# A helical minibinder on a fungal kinase, mutation by mutation

Our starting design is an 82-residue minibinder that lays its first helix across a largely hydrophobic face of the target, a sequence from a serine/threonine protein kinase of leotiomyceta fungi.

The target: MAFLGALESALAHLHNLGLAHNDLNPANILISETGMPVLIDFDSCRPIGQRLLHSRGTPGWTDESDSWDTSEIRHDTFAIEKIRGWLDEQLKVVGPTL

The starting binder: MSEEEKAEEELKDILASVMIYDYNKEEKKYSGSQKKTLKKVFERMKKKVEELKEKYKDNEVLKEKFEVLLKMIDEVLKELEQ

Predicted structure:
Amino acid sequence: MAFLGALESALAHLHNLGLAHNDLNPANILISETGMPVLIDFDSCRPIGQRLLHSRGTPGWTDESDSWDTSEIRHDTFAIEKIRGWLDEQLKVVGPTL
Amino acid sequence: MSEEEKAEEELKDILASVMIYDYNKEEKKYSGSQKKTLKKVFERMKKKVEELKEKYKDNEVLKEKFEVLLKMIDEVLKELEQ
């Protein structure tokens, strides 16, 4: 779906710059004028491998078993998969997959 | 990808926008400018879903899904008028 593809593309761009967002969740997504998602709130964004001081993401959207010592790509990829699951759960309410 | 699968993918994208709105509506006090933008977006999405519903009116599964999505969009638009 294009919505998740746009989020994944934005994360890939950020990761190619050597950064991780570290706090991806629906509160940090805006709906643009085109109807596509835009990442916001880069307060936890740090160079990959750098220490995270007090940032541990947002409860419900993080791997609770993770140490959260450093900025890591896996924080963002875990969050995108949580968002996918959240969307997929609502799709069951609308009706069965074709 | 079949035409029905393409329509389902478009439905999923529109539903994602509804879910982002619903997630944030109580915690974010959207400004008048933000509400105006969201209203335009959801009005455009409503027209698109109406077009899809007409195109696939003989597919009862898709028709039902589009009817549910239209109801969700109408509720969003009603809330944005407040």
């Amino acid at each position: 779906m294009a919505f998740l593809g746009a989020l994944e593309s934005a994360l890939a761009h950020l990761h190619n710059l050597g950064l991780a967002h570290n706090d991806l969740n629906p509160a940090n997504i805006l709906i643009s004028e085109t109807g596509m998602p835009v990442l916001i709130d880069f307060d936890s964004c740090r160079p990959i491998g750098q220490r995270l001081l007090h940032s541990r993401g947002t409860p419900g959207w993080t791997d609770e078993s993770d140490s959260w010592d450093t900025s890591e790509i896996r924080h963002d990829t875990f969050a995108i998969e949580k968002i996918r699951g959240w969307l997929d759960e609502q799709l069951k309410v609308v009706g069965p997959t074709l | 990808m079949s035409e029905e699968e393409k329509a389902e993918e478009e439905l999923k994208d529109i539903l994602a926008s509804v879910m982002i709105y619903d997630y944030n509506k109580e915690e974010k006090k959207y400004s008048g400018s933000q509400k105006k933008t969201l209203k335009k977006v959801f009005e455009r999405m409503k027209k698109k879903v109406e077009e899809l519903k007409e195109k696939y009116k003989d597919n009862e599964v898709l028709k039902e899904k589009f009817e549910v999505l239209l109801k969700m969009i109408d509720e969003v638009l009603k809330e944005l008028e407040q």

Binder residues L15, A16, M19, I20 and Y23 line that helix, facing a surface that includes target F3, P26, I31, W86, L87 and L91. The binder's second helix rests near target E33, and its third reaches target V94 through L98.

Every structure and outcome you'll meet comes from computer prediction, with nothing measured at the bench. In each trial, a script mutates the best design so far, which we'll call the parent.

## D13N/I20L/T37Y

We begin with D13N/I20L/T37Y, which ranks far below the parent. Binder N13 keeps the hydrogen bonds to the backbone of target A2 and F3, but loses the charge and the packing on target M1. L20 touches the same residues isoleucine did. Y37 adds backbone hydrogen bonds to target I31 and E33, while binder K28, L38 and V41 lose packing. The contacts don't single out a cause.

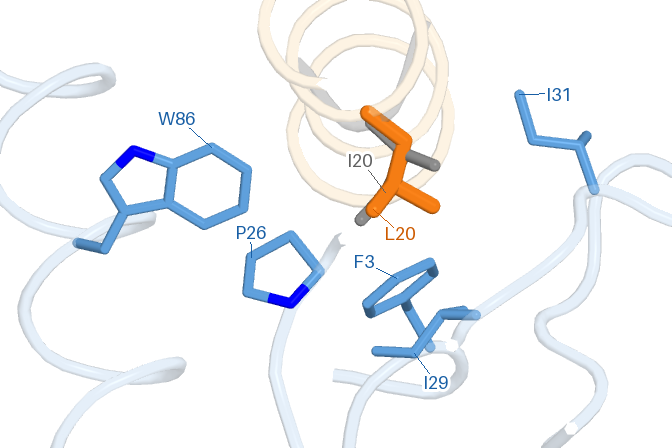
Binder I20L beside target F3, P26, I29, I31 and W86, with the old side chain gray, the new one orange and the target's residues blue. The close-ups each come from a single predicted structure, whose polar contacts are dashed; the text counts only contacts that most of the models share.

## K28I

K28I, in a binder loop, is predicted to weaken binding greatly. The lysine packs on target A27 and hydrogen-bonds to its backbone, whereas isoleucine makes no lasting contact with the target. Presumably this spot suits a long, flexible side chain that can donate a hydrogen bond.

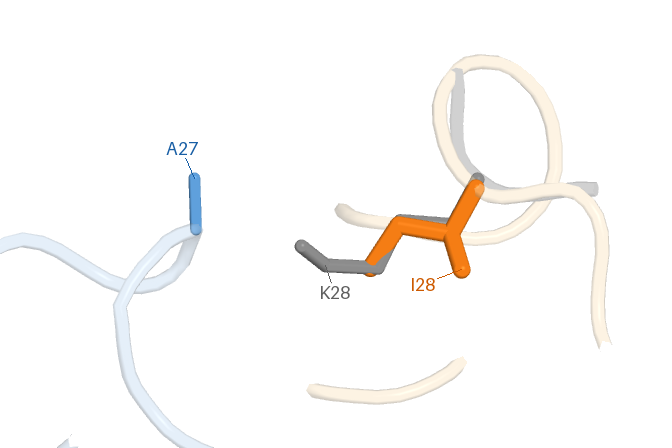
Binder K28I near target A27.

## M19Y/Y23V/V68I

With M19Y/Y23V/V68I, the design ranks much worse. Binder Y23 packs against target W61 and hydrogen-bonds to it, and valine gives up both interactions. Y19 gains a hydrogen bond to the backbone of target Q90 but leaves L87, while I68 still packs on target V94. Binder K28 also lets go of target A27. Losing the tyrosine's reach is a plausible cause, though we can't separate the mutations.

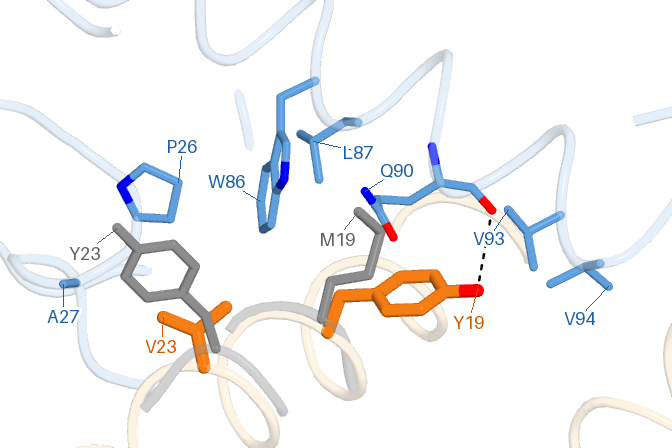
Binder Y23V and M19Y with target P26, A27, W86, L87 and Q90.

## V68K

V68K ranks higher and becomes the parent. On the binder's third helix, valine simply packs against target V94. Lysine keeps that packing and adds a hydrogen bond to the same residue's backbone. Carbonyls near the end of a helix often lack partners, so the amino group probably satisfies one while the carbon chain supplies the nonpolar contact.

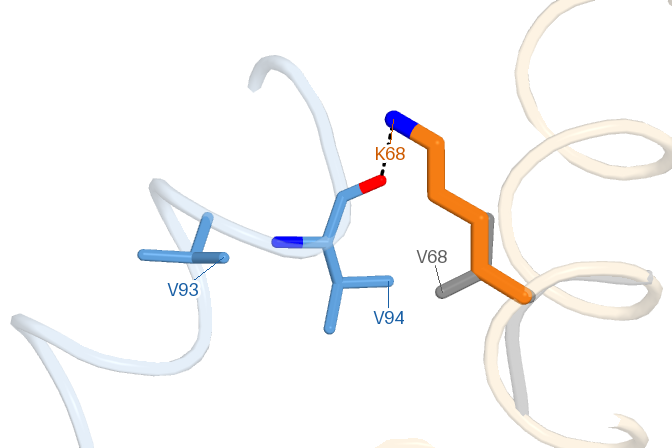
Binder V68K beside target V93 and V94.

## I20V/N24S/K68R

The combination I20V/N24S/K68R ranks lower, so we keep the parent. Valine at binder position 20 is one carbon smaller and no longer reaches target P26 or W86. S24 preserves the hydrogen bond to the backbone of target P26. R68 bonds to the backbone of target V93 but abandons V94. Lost packing at either 20 or 68 could account for the drop.

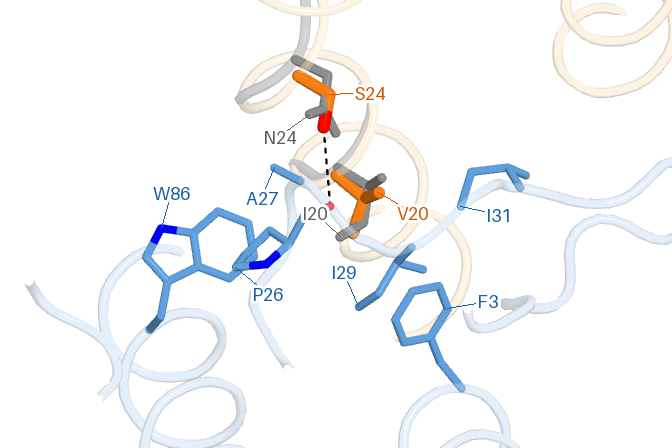
Binder I20V and N24S with target F3, P26, A27, I29, I31 and W86.

## E27Y

E27Y is predicted to destabilize the complex. The glutamate, late in the binder's first helix, has no steady partner on the target. Tyrosine packs on target A27, and binder N24 picks up contacts with target A27 and I29. So the interface gains contacts yet fares worse, a result they don't explain.

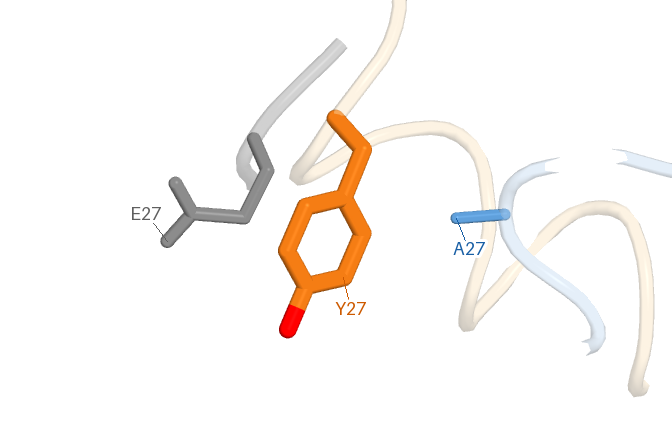
Binder E27Y next to target A27.

## D13G

Next comes D13G, and it ranks far worse. Binder D13 packs on target M1 and A2 and hydrogen-bonds to the backbone of A2 and F3, where a target helix begins. Aspartate is well suited to capping the exposed amide groups at such a site. Glycine only grazes target F3, so the missing cap is a likely cause, and glycine may also loosen the binder's own helix.

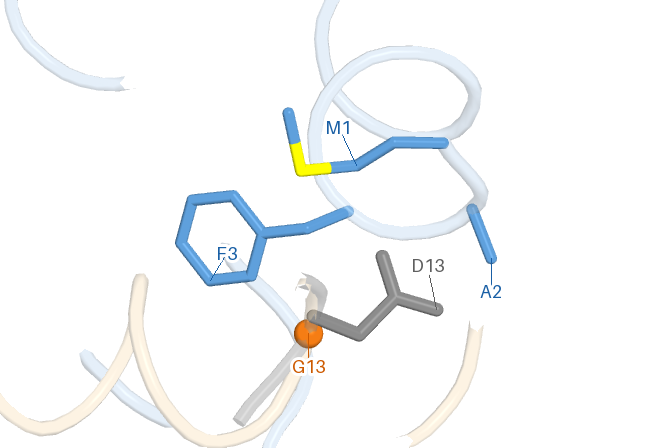
Binder D13G facing target M1, A2 and F3.

## K12F

For K12F, the prediction is weaker binding. Binder K12 lies against target M1 and L91. The phenyl ring keeps M1 but trades L91 for L4 and L87, and binder E9 loses its hydrogen bond to the backbone of target M1. A rigid ring may fit this edge less comfortably than a flexible lysine.

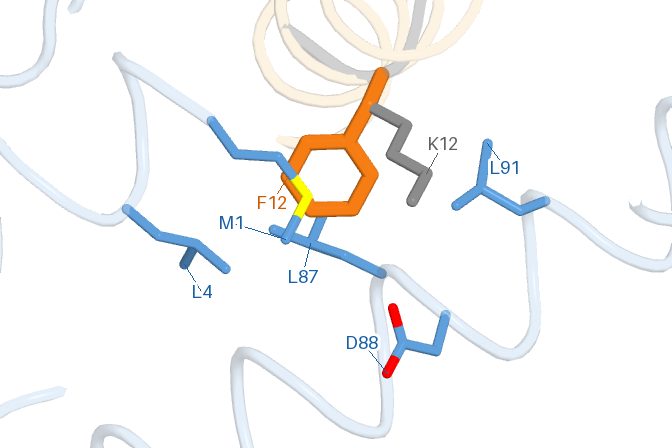
Binder K12F among target M1, L4, L87, D88 and L91.

## E9I

E9I also ranks below the parent. Isoleucine can't reproduce the glutamate's hydrogen bond to the backbone of target M1, and hardly meets that residue at all. A salt bridge appears between binder K12 and target D88, but apparently it doesn't make up the difference.

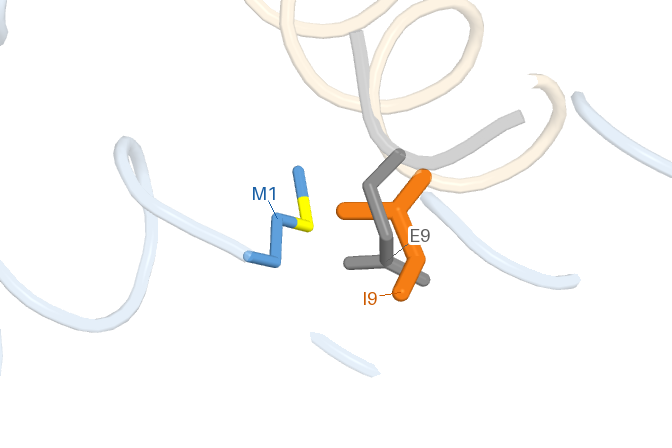
Binder E9I near target M1.

## D13P

D13P is predicted to destabilize the complex severely. Proline makes none of the aspartate's hydrogen bonds and just brushes target F3. Binder E9 loses its bond to target M1, and binder K65 comes off target V94 and P96. Proline can distort a helix, but like glycine it also leaves the target's amides uncapped.

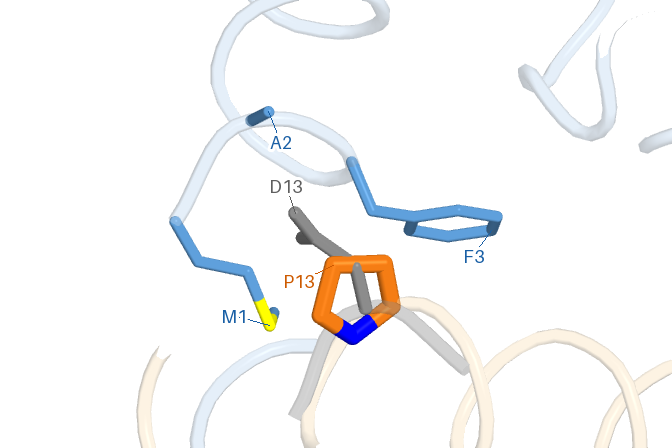
Binder D13P with target M1, A2 and F3.

## D13R

With D13R, the design again ranks far lower. Arginine turns away from target M1, A2 and F3 to pack on M36 and hydrogen-bond to the backbone of G35, and binder E9 loses its bond to target M1. Glycine, proline and arginine all lack a negative charge, as does the earlier asparagine, which suggests that the carboxylate itself matters.

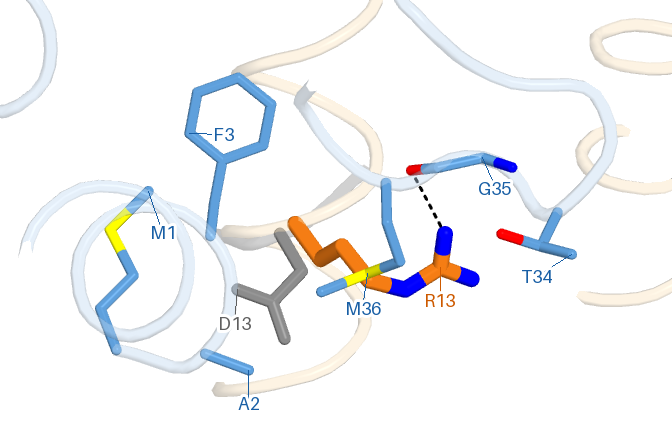
Binder D13R with target M1, A2, F3, T34, G35 and M36.

## L15D/I20K/V41I

L15D/I20K/V41I ranks far worse, and the complex can't be modelled with confidence, so we have only the parent's contacts to go on. There, binder L15 packs on target Q90, L91 and V94, I20 sits among target F3, P26, I29, I31 and W86, and V41 touches target E33. Forcing charges into the two largely nonpolar sites is probably costly, since they would shed water without finding good partners.

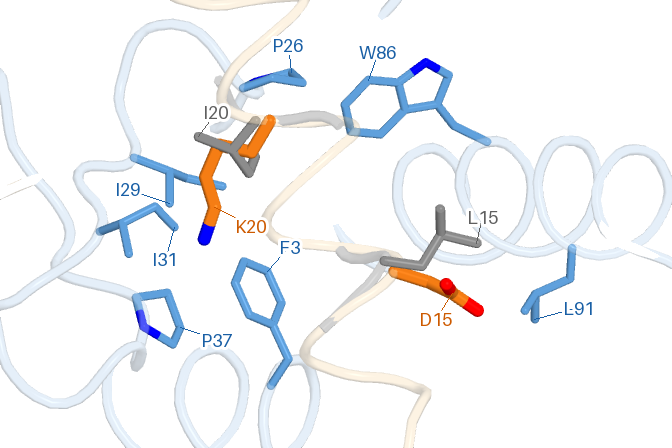
Binder I20K and L15D, laid onto the parent's pose, with target F3, P26, I29, I31, W86 and L91.

## E4D/L15K/A16E

E4D/L15K/A16E falls far down the ranking too, with no reliable placement on the target. In the parent, binder E4 only skims target L98, but A16 packs on target F3 and L87, and L15 lies along the target's last helix. New charges at 15 and 16 look like the trouble, although neither is tested alone.

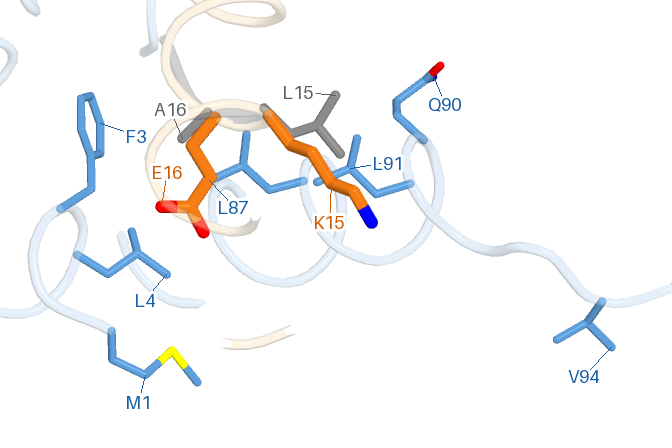
Binder A16E and L15K with target F3, L87, Q90, L91 and V94.

## L15F/E64K/L69M

L15F/E64K/L69M is predicted to strengthen binding, and we carry all three mutations forward. Binder F15 keeps leucine's contacts with target Q90, L91 and V94 and extends to G95 and P96. M69 reaches target P96, where leucine had no steady contact. Position 64 stays clear of the target with either side chain.

The neighbors adjust: binder M19 gains target V94, K65 leaves V94 and G95, and K68 moves its packing and backbone hydrogen bond to G95. Fuller nonpolar coverage of this end of the target may explain the gain, but the credit belongs to the set.

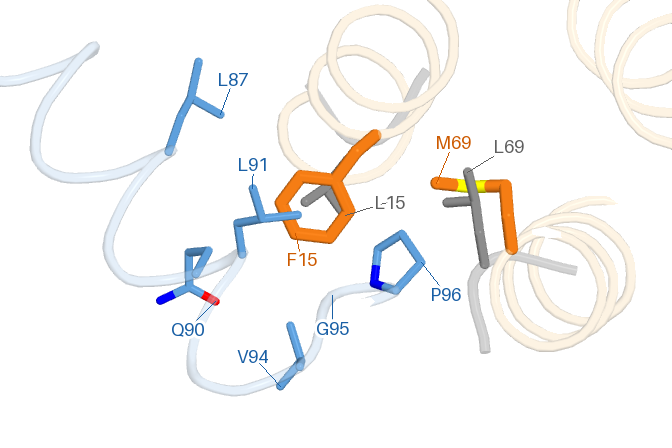
Binder L15F and L69M with target Q90, L91, V94, G95 and P96.

## K12V/A16H/I20Y

Against this new parent, K12V/A16H/I20Y ranks much lower. Binder V12 leaves target M1 and scarcely reaches L91. H16 keeps target L87 but loses F3, and Y20 exchanges target I31 for L87. Binder F15 slips off target G95 and P96, and E9 loses its hydrogen bond. Larger side chains at 16 and 20 may crowd the center and disturb the edges.

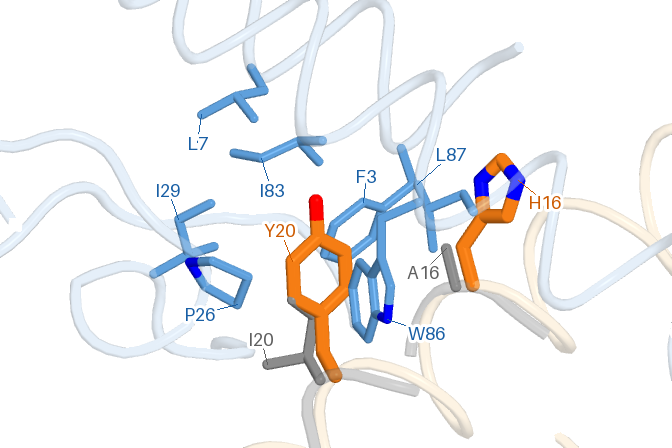
Binder I20Y and A16H with target F3, P26, I29, W86 and L87.

## F15P/I20A/K28M

F15P/I20A/K28M is predicted to weaken binding sharply, and the binder shifts on the target. Of their former partners, binder P15 keeps only target Q90 and A20 only target I31. M28 loses the hydrogen bond to target A27, and binder E9 and S17 lose theirs to target M1 and G35. Stripped packing, a proline within the helix and lost polar contacts could all contribute.

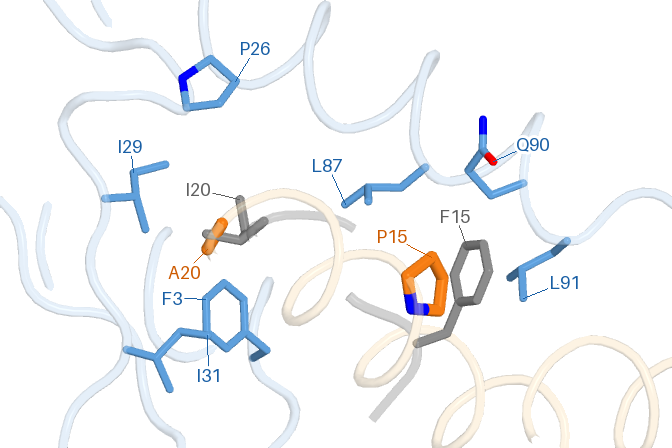
Binder I20A and F15P with target F3, P26, I29, I31, L87, Q90 and L91.

## What this target asks of a binder

The best design overall carries L15F/E64K/V68K/L69M. It ranks far above the start, and its interface is predicted with confidence.

Its sequence: MSEEEKAEEELKDIFASVMIYDYNKEEKKYSGSQKKTLKKVFERMKKKVEELKEKYKDNEVLKKKFEKMLKMIDEVLKELEQ

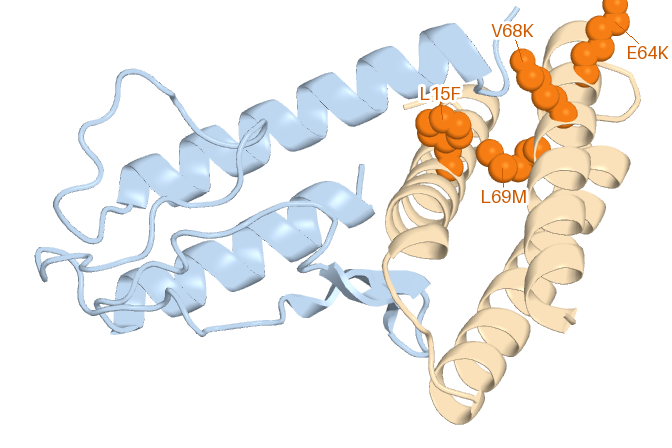
The whole final complex, with the target pale blue, the binder pale orange and the side chains that differ from the start as orange spheres.

The predictions favor a nonpolar center on the binder's first helix. That means a large hydrophobe at 15 against target L91 through P96, a small alanine at 16 against F3 and L87, methionine at 19, isoleucine at 20 between F3, I31 and W86, and tyrosine at 23 reaching W61. These preferences come from grouped mutations, so hold each one loosely.

Around that center, they favor polar side chains that meet the target's backbone, and here we have single mutations as evidence. Keep binder D13 at the start of the target's first helix, E9 beside target M1 and K28 at target A27. On the third helix, lysine at 68 suits target V94 and G95, and methionine at 69 may help cover P96.

What the predictions discourage is charge in the center, a resized side chain at 20, proline in the first helix, and hydrophobic replacements for the polar residues at binder positions 9, 12, 27 and 28, even when those bring new contacts.